Engineer: A tyrosine on a strand is the residue that catches my eye on this target, a DUF1877 domain-containing protein from Actinomycetes. Here are the sequences.
Target: MVEEVEEAWDEPRVCELDKAWDALHRCLTDGRLQFGNGEFPLSHAILGGRPLLEGEDYVVCHLEPVEVRAVAEALAGVDEAWLRRRYAELEFEDYEGFRGEDDLAYTVCFLPDLREFYRRAAEQGQAVVFTVDQ
Starting binder, 69 residues: RRRRRDDDDDDDLLEALVRALAFIVTQDLSEDEIEELIEIVIRLFRSLRRRRRRNGDRGNFGLAIAVNQ
What surrounds that tyrosine in the starting complex?

Analyst: It is the target's Tyr58, and the binder's second helix covers it with Phe45, Arg46 and Arg49. Arg49 also pairs with the target's Asp57 and Asp133. Further along, the binder's short strand, residues 62 to 67, hydrogen-bonds through its backbone to two target strands, one around Cys15 to Asp18 and the other around Ala127 to Thr131. Helix 1 lies over greasy residues such as Val14 and Val129. All of this, poses and outcomes alike, is computed by a structure prediction model, and none of it is measured, so real binding remains unknown.

Engineer: Then take each candidate against the best design so far. The first is p.Arg49Glu/p.Ala66Leu. Arg49, on helix 2, makes those salt bridges and lies on Tyr58; Ala66, on the strand, touches the target's Phe117 and Gln126 and bonds to Arg13 backbone to backbone. If the best design so far acquires both, which way does predicted binding move?

Analyst: Downward, most likely, by a plain margin, so the starting design stays. Leu66 keeps the Arg13 bond and gains contact with Arg13 and Ala121, but Glu49 now sits near Asp133. Two negative charges repel, which probably contributes. The pose also shifts, and the two substitutions can't be separated.

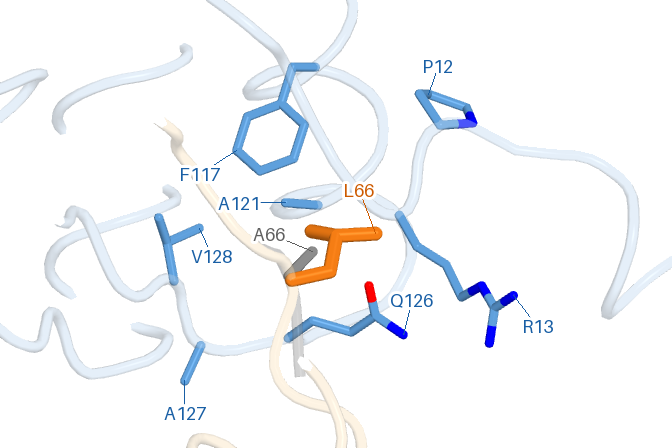
Close-up of p.Ala66Leu with the old side chain in gray, the new one in orange and the target's Arg13, Phe117, Ala121 and Gln126 among the residues in blue. Only one of the repeated predictions is pictured each time, with dashes for its possible hydrogen bonds; only those that persist from model to model count as bonds in the text.

Engineer: Next is p.Ile24Pro/p.Leu63Ala. Ile24, on helix 1, only grazes the target's Leu52. Leu63, on the strand, rests against Val14, Glu16 and Thr131 and shares a backbone bond with Thr131. Does this pair strengthen the predicted hold on the target?

Analyst: No, predicted binding gets much weaker, and the starting design stands. Ala63 keeps the backbone bond but loses all three side-chain contacts, Pro24 has no steady contact, and the pose shifts. Alanine is probably too small to replace leucine's greasy surface, though the proline may share the blame.

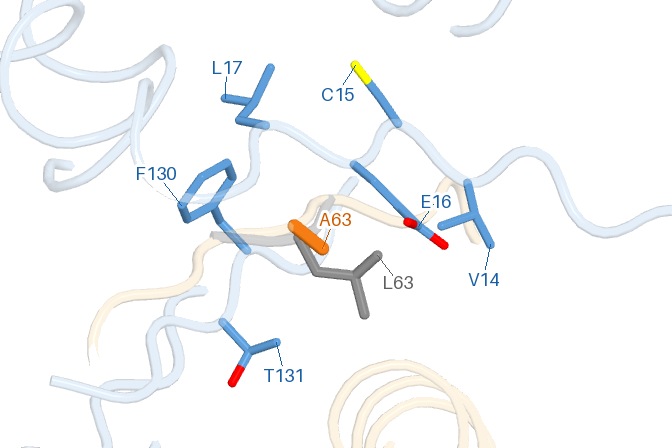
Close-up of p.Leu63Ala, with the target's Val14, Glu16 and Thr131 among the residues drawn.

Engineer: What about p.Ile24Glu/p.Phe45Leu? Ile24 is the same lightly placed residue, and Phe45, on helix 2, covers Tyr58, Val60 and Thr131. I'd like to know whether predicted affinity improves.

Analyst: No, predicted affinity drops by a large margin, and nothing carries forward. Leu45 still reaches Tyr58 and Thr131 but not Val60, while Glu24 finds no steady partner. Leucine lacks an aromatic ring to set against Tyr58, a possible reason, though Glu24 clouds the comparison.

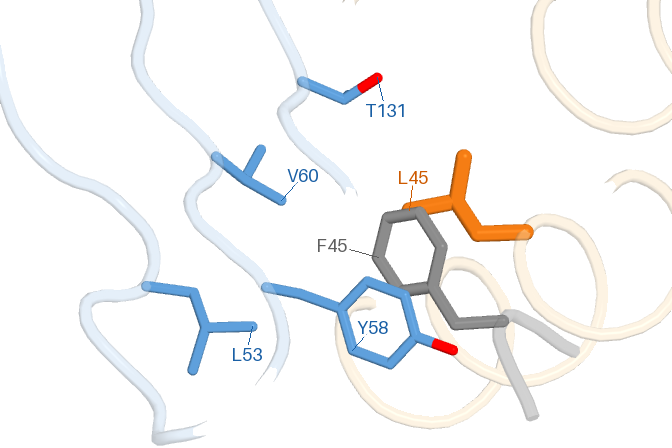
Close-up of p.Phe45Leu, with the target's Tyr58, Val60 and Thr131 among the residues drawn.

Engineer: Now imagine a version that differs only by p.Ala64Ile/p.Ala66Trp. Both alanines are on the strand. Ala64 bonds to Cys15 backbone to backbone and touches Phe117 and Phe130; Ala66 has the contacts you described. How does its predicted affinity compare?

Analyst: Far lower than the reference, which remains the starting design. Yet contacts multiply: Ile64 adds Leu17, Tyr118 and Val128, and Trp66 spreads over Pro12, Arg13, Arg120, Ala121 and Gln124 as well as its old neighbors. More contact is evidently not enough here. Trp66 may simply be too large for its place, but the pair doesn't isolate it.

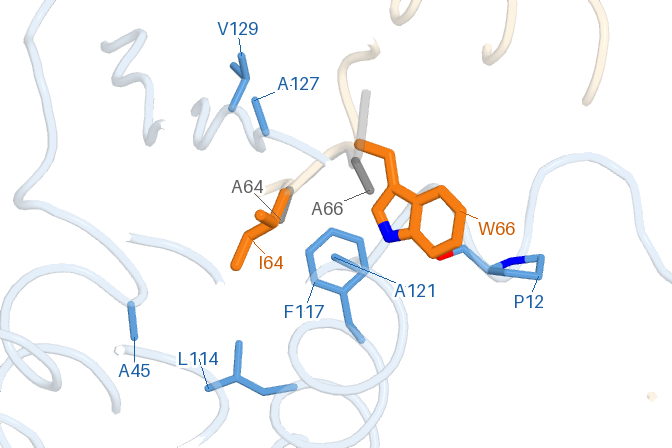
Close-up of p.Ala64Ile/p.Ala66Trp, with the target's Pro12, Phe117 and Ala121 among the residues drawn.

Engineer: Consider p.Val18Ile/p.Ala64His. Val18, on helix 1, lies against Pro12 and Val14. Ala64 again has its backbone bond to Cys15 and its contacts with Phe117 and Phe130. Which direction does predicted binding take?

Analyst: Upward, most likely, by a plain margin. Both substitutions carry forward into the new best design so far. Ile18 keeps its two neighbors. His64 keeps the Cys15 bond, adds Leu17, Ile46, Tyr118 and Val128, and its side chain hydrogen-bonds to the backbone of Ala45. That added polar contact is a plausible source of the gain, though Ile18 arrives with it.

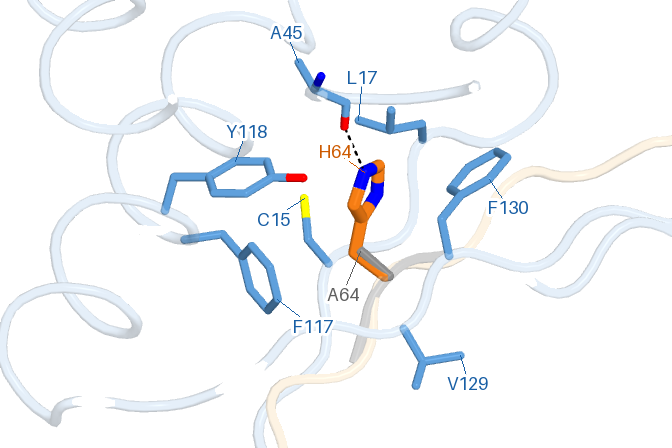
Close-up of p.Ala64His, with the target's Ala45, Phe117, Tyr118 and Phe130 among the residues drawn.

Engineer: On that design, try p.Arg49Lys/p.Ala66Trp. Arg49 now has its salt bridge with Asp133 alone, and Ala66 still touches Phe117 and Gln126 beside its backbone bond to Arg13. Does this strengthen the predicted grip?

Analyst: No, it weakens it greatly, and the best design so far is unchanged. The pose shifts, Lys49 has no steady contact, and Trp66 merely skims Gln126 and Ala127, without the Arg13 bond. Lysine keeps the positive charge, so charge alone doesn't explain the fall; the bulk of tryptophan is the likelier suspect.

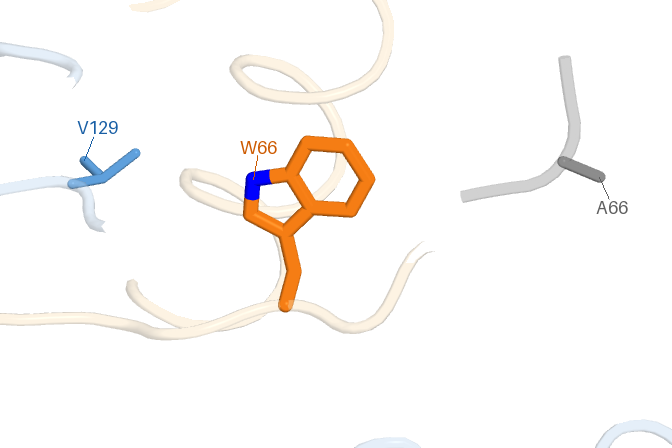
Close-up of p.Ala66Trp, the old binder laid onto the new pose, with the target's Val129 drawn.

Engineer: And p.Arg19Ala/p.His64Asn? Arg19, on helix 1, hydrogen-bonds through its side chain to the backbone of Asp10, and His64 has the contacts it has just gained. Does predicted affinity improve?

Analyst: No, it holds steady, about the same as before, so the best design so far keeps Arg19 and His64. Ala19 touches nothing steadily. Asn64 gives up Leu17, Ile46 and Val128 but keeps its bonds to Cys15 and Ala45 and adds one to Tyr118. A smaller polar side chain can apparently still serve at position 64.

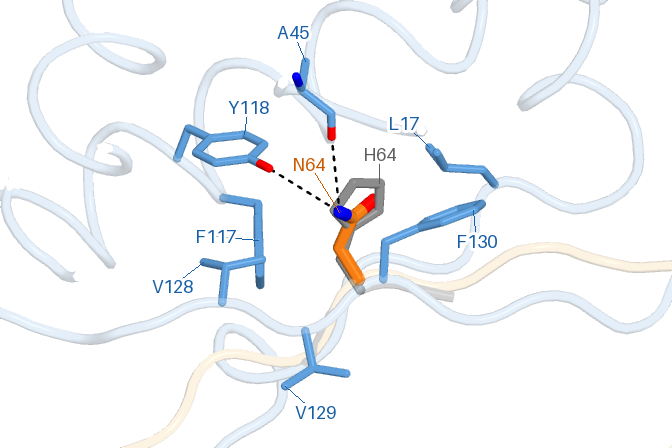
Close-up of p.His64Asn, with the target's Ala45, Phe117, Tyr118 and Phe130 among the residues drawn.

Engineer: Picture the best design so far changed only by p.Asn60Asp/p.Ile65Trp. Asn60, in the loop before the strand, makes a backbone hydrogen bond to Trp21. Ile65 lies on Val14 and pairs backbone to backbone with Val129. How does the predicted affinity compare?

Analyst: Much lower, and neither substitution is kept. Trp65 retains both of its predecessor's contacts. Asp60 loses the Trp21 bond and hovers loosely near several residues, Asp18 and Asp133 among them. A new negative charge near those acids may be unwelcome, but the effect of Trp65 can't be ruled out.

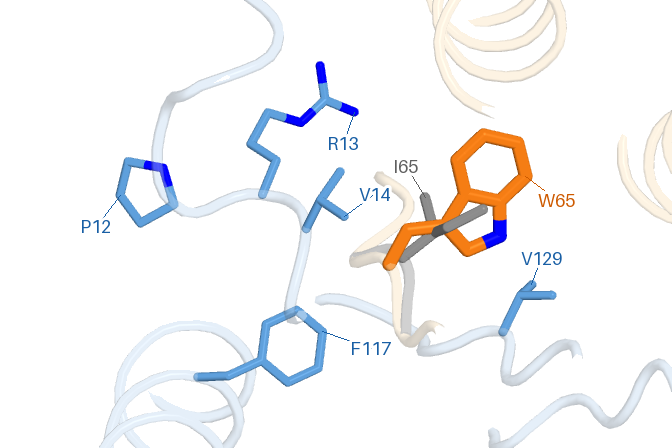
Close-up of p.Ile65Trp, with the target's Val14, Phe117 and Val129 among the residues drawn.

Engineer: Suppose the best design so far acquires p.Val25Phe/p.Ile65Ser. Val25, on helix 1, rests on Val129, and Ile65 is the strand residue we have just discussed. Where does predicted binding go?

Analyst: Downward, most likely, and a long way. The reference stays. Ser65 keeps the backbone bond to Val129 but loses Val14, and Phe25 has no steady contact at all. Serine is small and polar, so lost greasy contact is a reasonable explanation, with Phe25 as a possible partner in the loss.

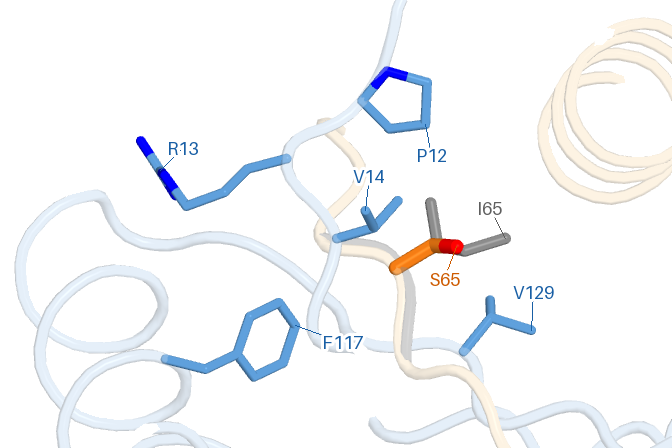
Close-up of p.Ile65Ser, with the target's Val14 and Val129 among the residues drawn.

Engineer: Does p.Phe61Tyr/p.Ala66Phe tighten the predicted hold? Phe61, in the loop just before the strand, lies on Asp18 and Lys19. Ala66 has its usual place by Phe117 and Gln126.

Analyst: No, predicted binding becomes far weaker, and the best design so far survives intact. The model doesn't settle on a pose it trusts, so there are no new contacts to read. Phenylalanine is much larger than alanine, which may matter at position 66, but nothing here shows which substitution does the harm.

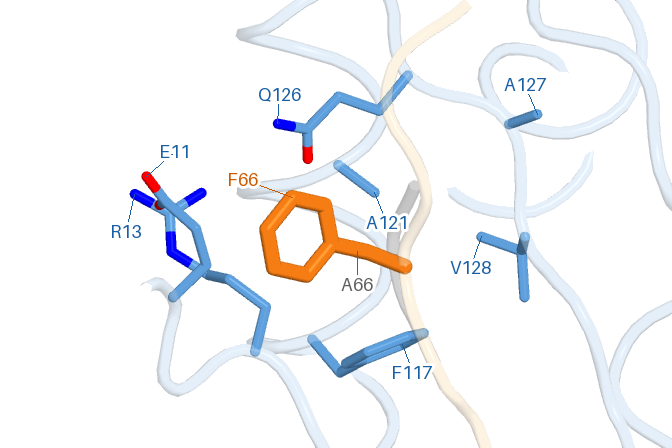
Close-up of p.Ala66Phe, with the target's Arg13, Phe117 and Gln126 among the residues drawn.

Engineer: Next, p.Ala22Met/p.Phe61Ala. Ala22, on helix 1, touches Pro12, and Phe61 covers Asp18 and Lys19. Is there a predicted gain in affinity?

Analyst: No, there is a large predicted drop, and neither substitution is adopted. Ala61 still meets Asp18 but no longer Lys19; Met22 finds nothing steady, and Ile18 loses Pro12. Alanine offers far less surface than phenylalanine, one likely factor, though Met22 may be another.

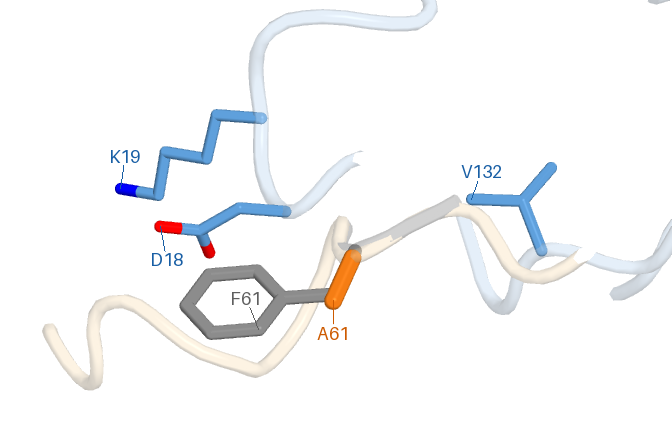
Close-up of p.Phe61Ala, with the target's Asp18, Lys19 and Val132 drawn.

Engineer: Take a version that differs by p.Phe45His/p.Asn60Pro. In the present pose Phe45 only brushes Tyr58, and Asn60 makes its backbone bond to Trp21. How does predicted affinity compare with the reference?

Analyst: Higher, by a plain margin, so both join Ile18 and His64 in the new best design so far. His45 hydrogen-bonds to Tyr58 and also touches Thr131, Val132 and Asp133. Pro60 keeps the backbone bond to Trp21 and now lies against its side chain. Histidine is both aromatic and polar, which plausibly suits Tyr58, but Pro60 may deserve part of the credit.

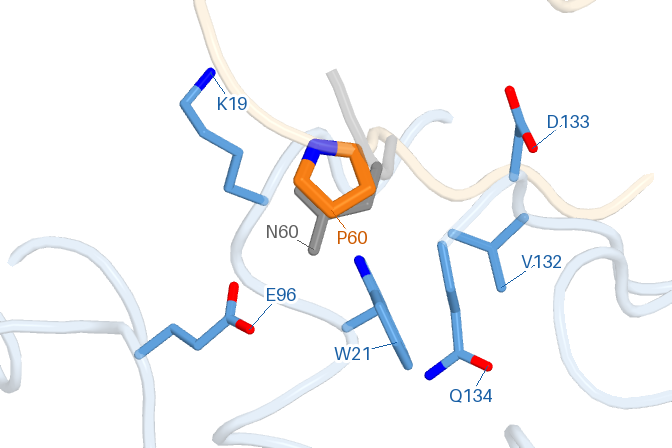
Close-up of p.Asn60Pro, with the target's Lys19, Trp21 and Asp133 among the residues drawn.

Engineer: From there, p.Phe61Leu/p.Leu63Glu. Phe61 now rests on Asp18, and Leu63 touches Glu16 and Thr131 while keeping its backbone bond to Thr131. Which way does predicted binding go?

Analyst: Downward, most likely, and steeply; the best design so far holds. Leu61 still reaches Asp18. Glu63 keeps the backbone bond and touches Val14, but its negative charge lies close to that of Glu16. Repulsion there is the probable trouble, though Leu61 isn't cleared.

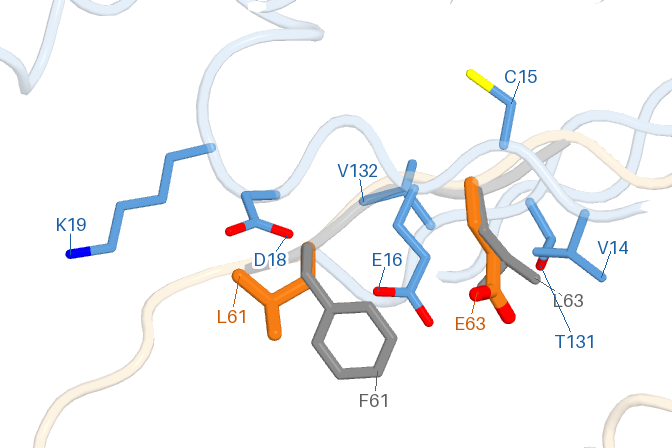
Close-up of p.Phe61Leu/p.Leu63Glu, with the target's Glu16, Asp18 and Thr131 among the residues drawn.

Engineer: A milder-looking pair is p.Leu63Val/p.Ala66Val. Leu63 and Ala66 have the contacts already described, on Glu16 and Thr131 and on Phe117 and Gln126. Is the predicted hold stronger?

Analyst: No, it is far weaker, and both original residues remain. Val63 loses its side-chain contact with Thr131, while Val66 adds Arg13 to its neighbors. Both backbone bonds persist. These modest changes don't really explain so large a fall; valine's extra bulk at 66 is only a possibility.

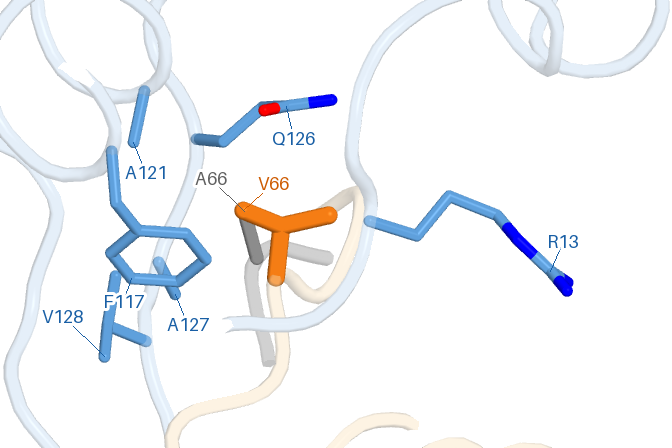
Close-up of p.Ala66Val, with the target's Arg13, Phe117 and Gln126 among the residues drawn.

Engineer: Does p.Ile42Val/p.Phe61Asn improve the predicted affinity? Ile42, on helix 2, lies on Tyr58, and Phe61 on Asp18.

Analyst: No, predicted affinity drops, plainly but not drastically, and the reference stays. Val42 still covers Tyr58. Asn61 gains a backbone bond with Asp133 but leaves Asp18, and the nearby salt bridge between the binder's Asp57 and the target's Lys19 disappears. Asparagine lacks the aromatic surface of phenylalanine, which may be the cost.

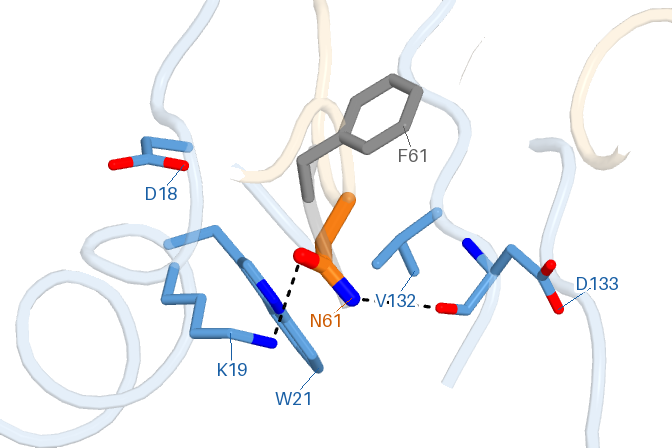
Close-up of p.Phe61Asn, with the target's Asp18, Lys19 and Asp133 among the residues drawn.

Engineer: Imagine only p.Arg46His/p.Gly62Glu added. Arg46, on helix 2, forms a salt bridge with Asp133. Gly62, which opens the strand, bonds backbone to backbone with Leu17 and Asp18. How does predicted affinity compare?

Analyst: Far lower than the reference, so both substitutions are dropped. Glu62 touches Glu16, Leu17, Trp21, Phe130 and Val132 and still hydrogen-bonds to the backbone of Leu17 and Asp18. His46 turns to Tyr58 and gives up Asp133. Losing arginine's positive charge beside that acid is a likely cost, with Glu62 unresolved.

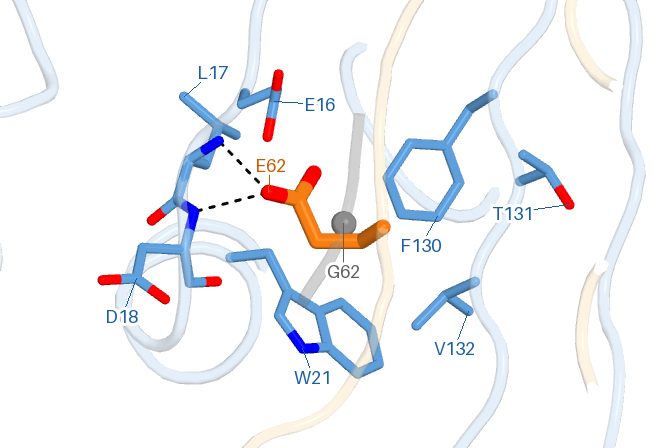
Close-up of p.Gly62Glu, with the target's Glu16, Leu17, Asp18 and Trp21 among the residues drawn.

Engineer: If the best design so far acquires p.Phe61Trp/p.Asn68Asp, where does predicted binding move? Phe61 rests on Asp18, and Asn68, in the loop after the strand, hydrogen-bonds to Gln126.

Analyst: Downward, most likely, by a plain margin, and the reference is kept. Trp61 still touches Asp18 and Asp68 still bonds to Gln126, so contacts at the two positions don't explain the result. Elsewhere, Arg19 loses the target's Trp9 and the Asp57 to Lys19 salt bridge goes.

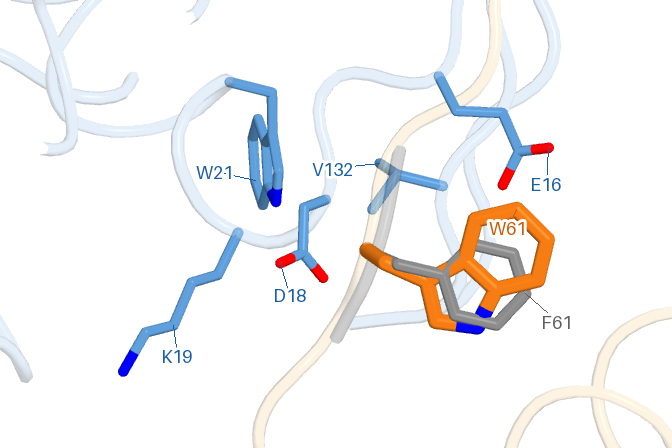
Close-up of p.Phe61Trp, with the target's Asp18, Lys19 and Trp21 among the residues drawn.

Engineer: Does p.Ile42Val/p.His45Gln strengthen the predicted grip? Ile42 lies on Tyr58; His45 hydrogen-bonds to Tyr58 and touches Thr131, Val132 and Asp133.

Analyst: No, predicted binding gets much weaker, and His45 stays. Val42 keeps Tyr58, but Gln45 touches only Asp133. Glutamine is polar yet has no ring, so losing the aromatic contact with Tyr58 is the likeliest reason. The same Val42 meets a smaller drop alongside Asn61, which points toward Gln45 without proving it.

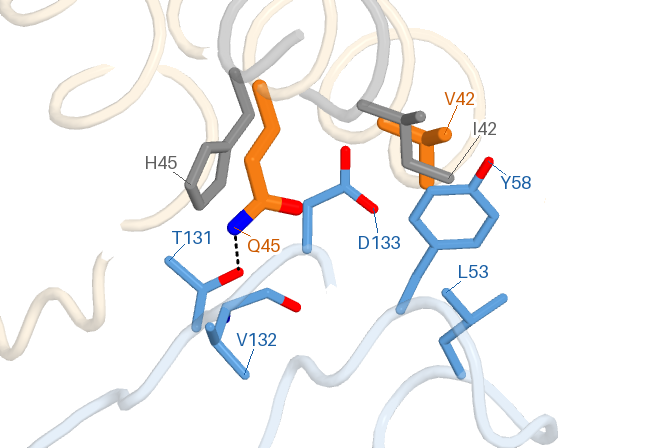
Close-up of p.Ile42Val/p.His45Gln, with the target's Tyr58, Thr131 and Asp133 among the residues drawn.

Engineer: And p.Ile18Leu/p.Ile42Thr: is predicted affinity any better? Ile18 lies on Pro12 and Val14, and Ile42 on Tyr58.

Analyst: No, it is far worse, and both isoleucines remain. Leu18 only grazes Arg13, while Thr42 still touches Tyr58, though His45 loses its hydrogen bond there. Leucine is as greasy as isoleucine but branches differently, so shape may matter at 18; Thr42 may contribute too.

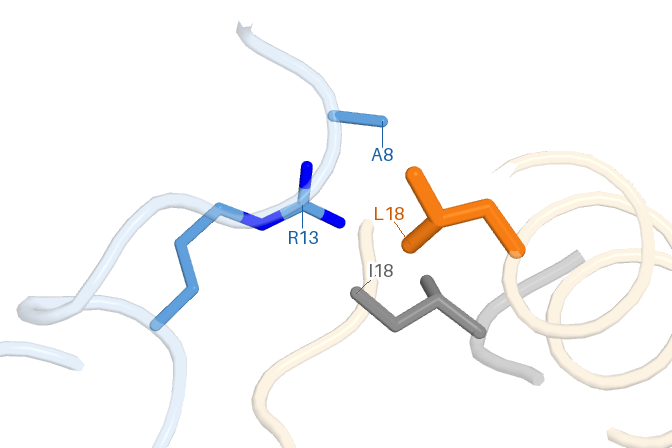
Close-up of p.Ile18Leu, the old binder laid onto the new pose, with the target's Ala8 and Arg13 drawn.

Engineer: Which sequence stands at the end, then?

Analyst: The one carrying p.Val18Ile/p.Phe45His/p.Asn60Pro/p.Ala64His, predicted to bind far better than the starting design.
Final binder: RRRRRDDDDDDDLLEALIRALAFIVTQDLSEDEIEELIEIVIRLHRSLRRRRRRNGDRGPFGLHIAVNQ

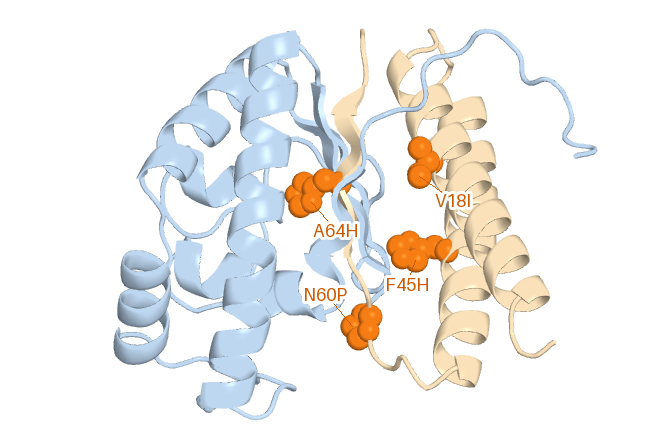
The whole final complex, with the target in pale blue, the binder in pale orange and the side chains that differ from the start as orange spheres.

Engineer: What does this target want from a binder?

Analyst: The predictions favor a strand that pairs with both target strands, with a particular side chain at each step. Position 63 favors leucine; alanine, valine and glutamate all fall. Position 65 favors isoleucine over tryptophan or serine. Position 66 favors small alanine: leucine, valine, phenylalanine and tryptophan all lose, even when they touch more of the target. Position 64 favors a polar side chain that reaches the backbone of Ala45, and histidine and asparagine look similar there.

Engineer: And around the strand?

Analyst: Before it, position 61 favors phenylalanine over every replacement tried, including tyrosine and tryptophan, and proline at 60 looks better than aspartate beside Trp21. On helix 2, position 45 favors histidine, a ring that can also hydrogen-bond to Tyr58, while leucine and glutamine do poorly. Arginines at 46 and 49 suit Asp133. On helix 1, isoleucine at 18 suits Pro12 and Val14.

Engineer: What should a designer avoid?

Analyst: Negative charge facing Glu16, Asp18 or Asp133, bulk at position 66, and counting contacts as if they were affinity. Every candidate changes two residues at once, so single-position lessons are firmest where several different partners give the same answer, as at 61 and 66. The rest are good hypotheses to test one substitution at a time.